Engineer: The target is a bacterial cytidine deaminase, an enzyme that converts cytidine to uridine. The binder is a nanobody, numbered sequentially along the chain shown.

Target sequence: MDRISELHAAALAVHKNAHAPYSNYFVGTAILTKSGHIFAGCNVENAAYPQGACAEANAIGAMVAAGEREIAAVLSVFAGEPTGTPCGGCRQRIREFAPPNTPIYSCDLTGVRATYTLDELLPHSFGPDHLH

Starting nanobody: QVQLQESGGGLVQAGGSLRLSCAASGRIDKILRFGWYRQAPGKERELVATISILGDTDYADSVRGRFTIARDNAKNTVYLQMNSLNPEDTAVYYCNANVFSTRLARSDDYWGQGTQVTVSS

A model of the two together, with the target as the first chain:
Amino acid sequence: MDRISELHAAALAVHKNAHAPYSNYFVGTAILTKSGHIFAGCNVENAAYPQGACAEANAIGAMVAAGEREIAAVLSVFAGEPTGTPCGGCRQRIREFAPPNTPIYSCDLTGVRATYTLDELLPHSFGPDHLH
Amino acid sequence: QVQLQESGGGLVQAGGSLRLSCAASGRIDKILRFGWYRQAPGKERELVATISILGDTDYADSVRGRFTIARDNAKNTVYLQMNSLNPEDTAVYYCNANVFSTRLARSDDYWGQGTQVTVSS
């Protein structure tokens, strides 16, 4: 089932709350879980740059805090040009909870600009199946 | 908290029509999806129809072509137009809304109390 419009609406709503005083690059991310729920988060920058948290990490935090651990889709809204993609660290964070064929939607404020699978963004990735 | 109030149920002869309404009130940021579900006596609750925030619809096979779901975003209201009713459509009909809260950064499902639809032969 295609729930892109629902994910976009959620991501768009939270991106406005991003804390991005250093880059002015506002990102909102919405996660659809296998149970059909939507969780969202926005980026939170820090004056000590390595301590920033991406929108995807914060959305995953909300999902896990609610007791869910299975991602069905990820959609991010990037308020800027060019339209972004998840950073490498966040691709690995998504991999922890998602199979390789999971759709990742990259959006601007108006709609989807690119669609990837997780495997296209993070090929041959290390994941939970490598640890027993 | 979000409250859902159904109306429009009742008794109708087979072949007739009814229109159900459900109004959402309370603390509402965005209603991502409305749905209608029904539960006949002794059966499990089943999906009837859904409509997304952009108006995309989906229907159970048993009602496709006879039932139409629509939403009025200005009124936070969803409708179910039920045509060509038959006794097998007899059930309690429940309104569902999946509502996103920016404050909580998540969506939650809300349910109405249900409205009875009875189709006599």

Engineer: How does the starting design sit on the target?

Analyst: It rests on a helix near the start of the target chain and on a neighbouring strand. In CDR1, the binder's Leu32 lies against the target's Glu6, and its Arg33 forms a salt bridge with that same glutamate, although the target's Arg3 is close by with a like charge. In CDR2, Ile53 covers the target's Ser5 and Ala9, and Leu54 also touches Ser5. In CDR3, Phe100 fills a greasy patch made by the target's Ala10, Ala13, Val14 and Ala40. Ala105 and Ser107 hydrogen-bond to the strand at Ala40 and Ile38, and Arg106 lies against Phe39. Every structure and every outcome here is computed from modelled complexes, not measured.

Engineer: The starting design is the first reference. What does the variant L32K/I53V do, with one substitution in CDR1 and one in CDR2?

Analyst: It is predicted to be severely damaging, so the reference stays. Leu32 loses its place against the target's Glu6 and Ile53 its cover over Ser5 and Ala9, with no reliable placement for either replacement. Valine is a mild change from isoleucine, while lysine swaps a greasy side chain for a charged one, but the pair was modelled together and the blame can't be divided.

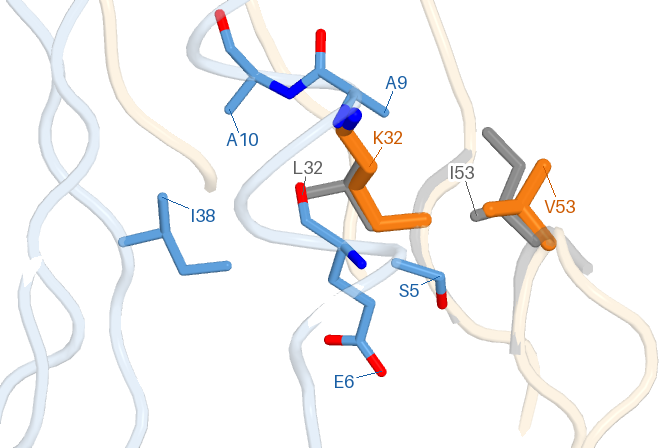
L32K/I53V laid onto the earlier design's pose, with the old side chains gray, the new ones orange and the target's Ser5, Glu6, Ala9, Ala10 and Ile38 blue. These views use one predicted model apiece and draw its polar contacts as dashes; the text goes by what most predictions agree on, which may be fewer bonds.

Engineer: And L32Y/A105T, which joins CDR1 and CDR3?

Analyst: The modelled interface deteriorates sharply, and the reference is kept. Before the change, Leu32 touches the target's Glu6 and Ala105 pairs backbone to backbone with the target's Ala40. Afterwards the model can't place either residue with confidence. Both new side chains are bulkier and carry a hydroxyl, which may fit poorly, but this variant can't say which one matters more.

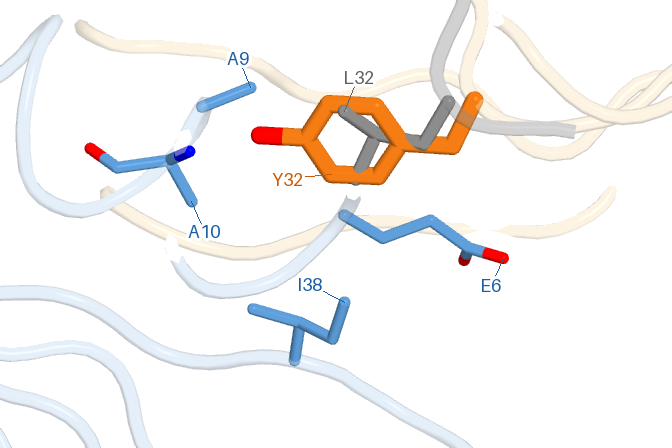
L32Y beside the target's Glu6, Ala9, Ala10 and Ile38.

Engineer: Next is F100M/S107T, both in CDR3.

Analyst: Predicted affinity is far lower, and the reference does not move. Phe100 had been filling the patch of Ala10, Ala13, Val14 and Ala40 on the target, while Ser107 hydrogen-bonded to Ile38 through both its backbone and its side chain. Neither replacement has a dependable position. Methionine is greasy but lacks an aromatic ring, a possible weakness here, though the serine change could equally be at fault.

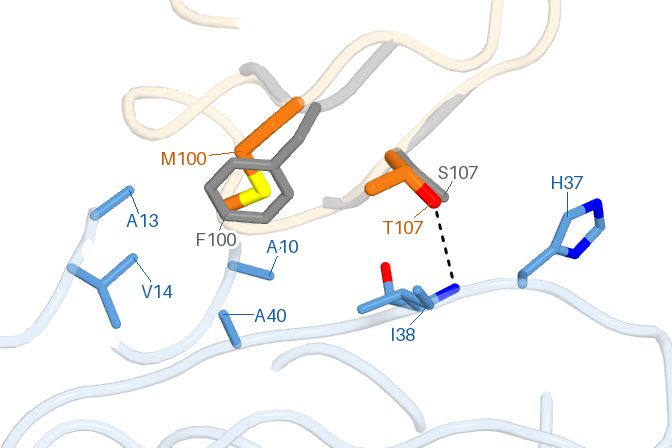
F100M/S107T near the target's Ala10, Ala13, Val14, His37, Ile38 and Ala40.

Engineer: What about K30I/T102V, in CDR1 and CDR3?

Analyst: This one is predicted to be advantageous, and it becomes the new reference. The contacts change little: residue 30 still only grazes the target's Ala9 and Ala13, and residue 102 still brushes Ala13 and Asn17 but no longer Val14. Phe100 even gives up its contact with Ala13. A likely reason is that greasy side chains suit this alanine-rich surface better than a charged lysine and a polar threonine. How much each contributes is unresolved.

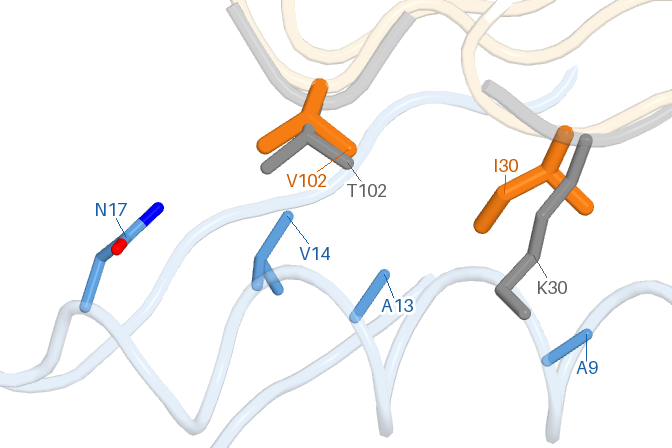
K30I/T102V near the target's Ala9, Ala13, Val14 and Asn17.

Engineer: On that new reference, how does I30V in CDR1 fare?

Analyst: It is predicted to be tolerated, with no real change, so Ile30 stays in the reference. Valine makes the same light contact with the target's Ala9 and Ala13, while the binder's Phe100 and Val102 both settle against Ala13. Both versions of residue 30 are greasy and branched, which probably explains why they are interchangeable.

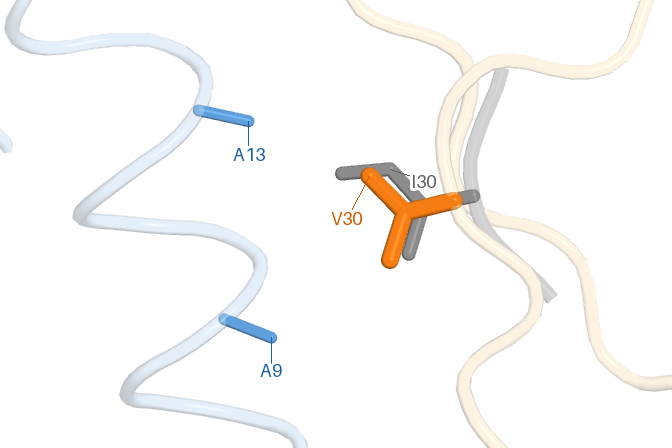
I30V near the target's Ala9 and Ala13.

Engineer: Moving to CDR2, what does S52Y do?

Analyst: Predicted affinity is about level, and the reference keeps Ser52. The serine makes only slight contact with the target's Ser5, whereas tyrosine reaches the target's Asp2 and lies against it. That extra contact brings no predicted gain, perhaps because an aromatic ring gets little from a charged, exposed partner.

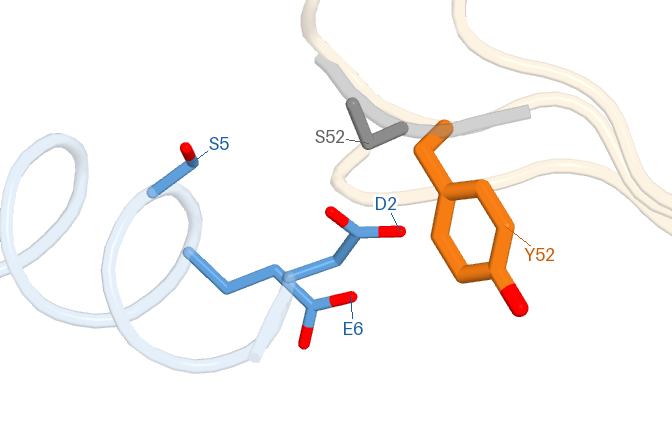
S52Y near the target's Asp2, Ser5 and Glu6.

Engineer: F100L, in CDR3?

Analyst: The modelled interface deteriorates, plainly though not drastically, and Phe100 remains. In the current reference, the phenylalanine touches the target's Ala10, Val14, Ile38 and Ala40; leucine keeps only Ala10. Both are greasy, so the likely shortfall is size: leucine is too small to cover the whole patch.

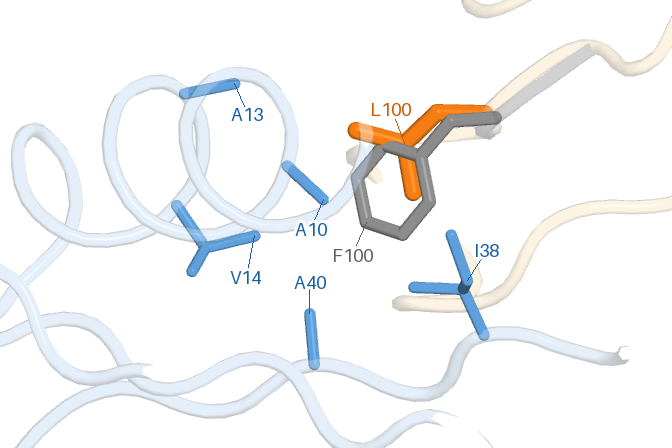
F100L near the target's Ala10, Ala13, Val14, Ile38 and Ala40.

Engineer: Then V102I, also in CDR3.

Analyst: No meaningful change is predicted, and Val102 is retained. Valine grazes the target's Ala13 and Asn17, and isoleucine sits more firmly on Ala13. The extra carbon improves that one contact without lifting the prediction, so extra bulk seems to earn little here.

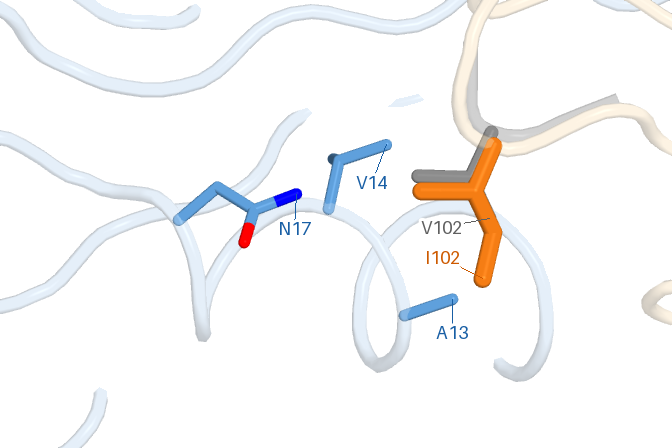
V102I near the target's Ala13, Val14 and Asn17.

Engineer: Back at position 52 in CDR2, what about S52N?

Analyst: Predicted affinity is higher, and Asn52 is carried forward in the new reference. Where serine has slight contact with the target's Ser5, asparagine lies against the target's Met1. It is longer than serine but still polar, which plausibly suits a neighbourhood that also holds Asp2, Ser5 and Glu6.

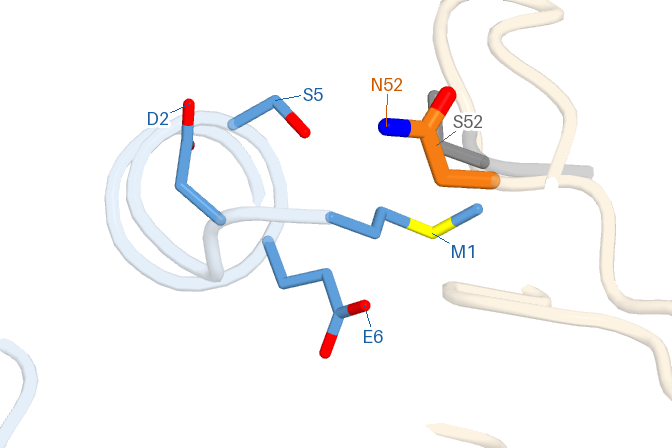
S52N near the target's Met1, Asp2, Ser5 and Glu6.

Engineer: I30S, in CDR1?

Analyst: It is predicted to be strongly damaging, so Ile30 stays. The isoleucine's light touch on the target's Ala9 and Ala13 disappears, and serine makes no lasting contact with the target. Phe100 also shifts, gaining Ala13 but losing Ile38. Serine is small and polar, so it probably gives this alanine surface none of the greasy cover that isoleucine and valine provide. Even so, the drop is larger than such light contacts would suggest.

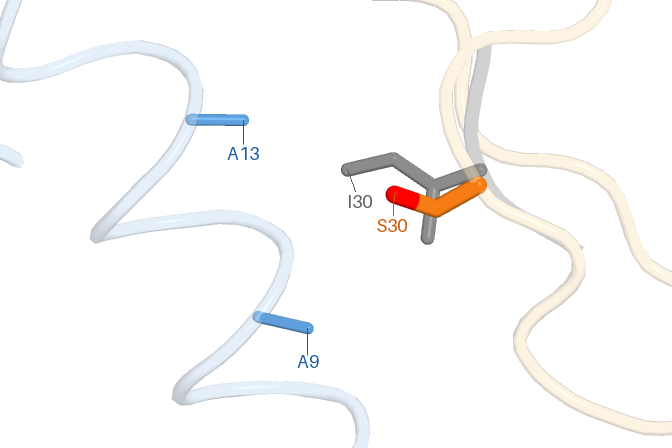
I30S near the target's Ala9 and Ala13.

Engineer: What does A105Y do in CDR3?

Analyst: The modelled interface deteriorates badly, and the reference keeps Ala105. The listed contact is the same before and after: a backbone-to-backbone hydrogen bond with the target's Ala40. The contacts therefore don't explain the loss. Tyrosine is far bulkier than alanine, and crowding is one possible cause.

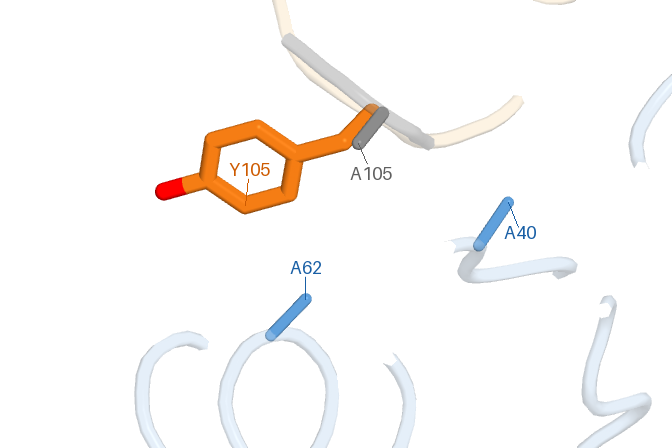
A105Y near the target's Ala40 and Ala62.

Engineer: L54G, in CDR2?

Analyst: This substitution is predicted to be advantageous, and Gly54 enters the reference. Leu54 had lain against the target's Ser5; glycine has no side chain to do that, but its backbone hydrogen-bonds to Ser5 instead. Nearby, the binder's Asn52 gains hydrogen bonds to the target's Ser5 and Glu6 and to the backbone of Asp2. The likely reason is that a greasy leucine gains little from a polar serine, while its removal accompanies a better-bonded loop.

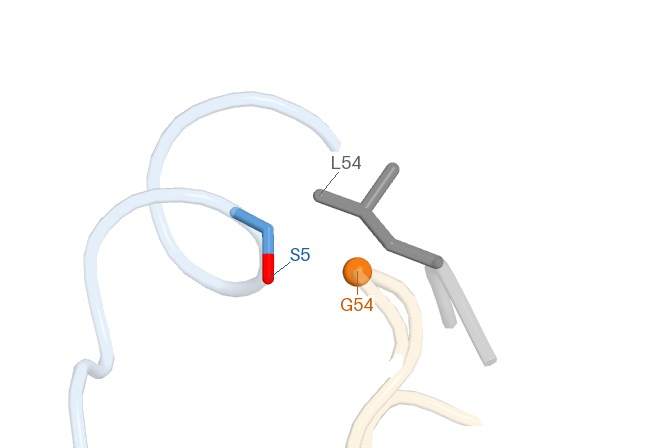
L54G near the target's Ser5.

Engineer: With that reference, what about L32N in CDR1?

Analyst: Predicted affinity is much lower, and Leu32 stays. Asparagine still touches the target's Glu6, as leucine did, but the binder's Asn52 loses its hydrogen bond to that glutamate. Asparagine is also more polar than leucine, so lost greasy cover may contribute. The contacts account for only part of so large a fall.

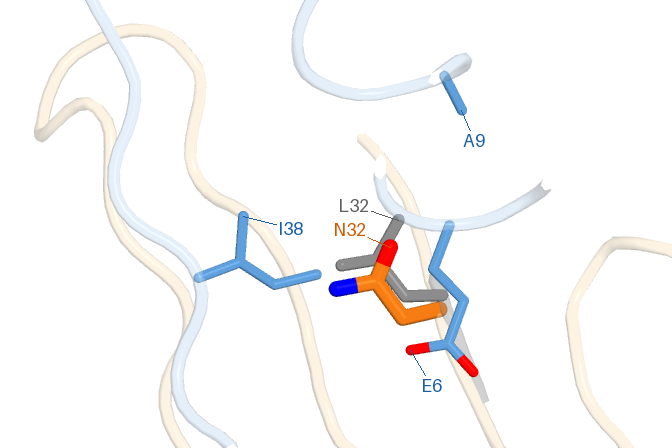
L32N near the target's Glu6, Ala9 and Ile38.

Engineer: G54R/F100W, which pairs CDR2 with CDR3?

Analyst: It is predicted to be severely damaging, and the reference is unchanged. The backbone hydrogen bond from Gly54 to the target's Ser5 is gone, as is the cover Phe100 gave to Ala10, Val14, Ile38 and Ala40, and neither new side chain can be placed reliably. Both are much larger than what they replace, so crowding is a reasonable suspicion, but the two effects can't be separated.

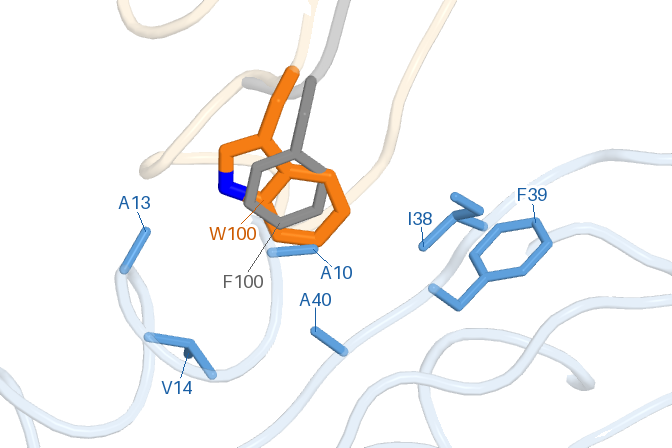
F100W near the target's Ala10, Ala13, Val14, Ile38, Phe39 and Ala40.

Engineer: And D56N, in CDR2?

Analyst: It is predicted to be tolerated, leaving affinity about where it was, so Asp56 stays. The aspartate sits near the target's Asp2, two negative charges close together. Asparagine removes that clash of charge and lightly touches the target's Met1, Asp2 and Ser5. With no predicted benefit, the repulsion was probably minor.

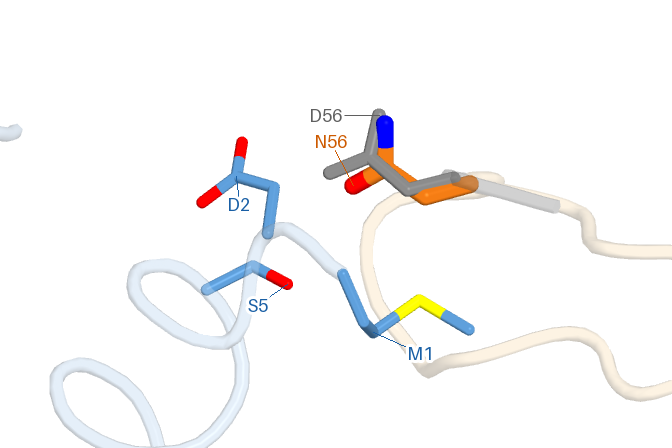
D56N near the target's Met1, Asp2 and Ser5.

Engineer: That was the last variant. Which design stands as the overall best?

Analyst: The reference carrying K30I, S52N, L54G and T102V. Its predicted affinity is far higher than the starting design's, and its modelled interface is a confident one. Whether it really binds is unknown.

Final nanobody: QVQLQESGGGLVQAGGSLRLSCAASGRIDIILRFGWYRQAPGKERELVATINIGGDTDYADSVRGRFTIARDNAKNTVYLQMNSLNPEDTAVYYCNANVFSVRLARSDDYWGQGTQVTVSS

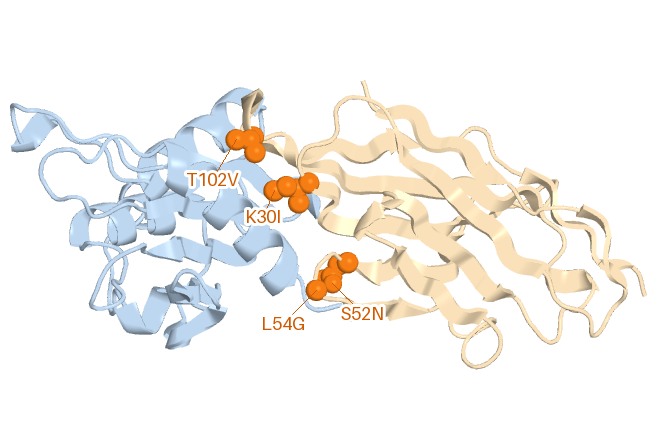
The whole final complex, with the target pale blue, the binder pale orange and the side chains that differ from the start, at positions 30, 52, 54 and 102, as orange spheres.

Engineer: So what does this target want from a binder?

Analyst: The predictions favor a greasy centre with a polar rim. At the centre, position 100 wants phenylalanine, set against the target's Ala10, Val14, Ile38 and Ala40. Leucine is predicted to be worse on its own, while methionine and tryptophan fail only in pairs, so their verdicts are less certain. Position 30 favors isoleucine or valine and not serine. Position 102 accepts valine or isoleucine, though its share of the gain made alongside K30I is unknown. Position 32 favors leucine: asparagine alone is strongly damaging, and lysine and tyrosine appear only in failed pairs.

At the rim, position 52 favors asparagine, which can hydrogen-bond around the target's Asp2, Ser5 and Glu6; tyrosine there is no better than serine. Position 54 favors glycine over leucine, and arginine fails in a pair. Position 56 takes aspartate or asparagine equally well.

Along the target's strand, keep Ala105 small, since tyrosine is strongly damaging there. Ser107 is best left alone, though threonine was only modelled alongside another change. Arg33, with its salt bridge to the target's Glu6, is worth keeping on its contacts, but no variant tests it.

What to avoid, then, is polarity at positions 30 and 32, a smaller side chain at 100, and bulk at 105.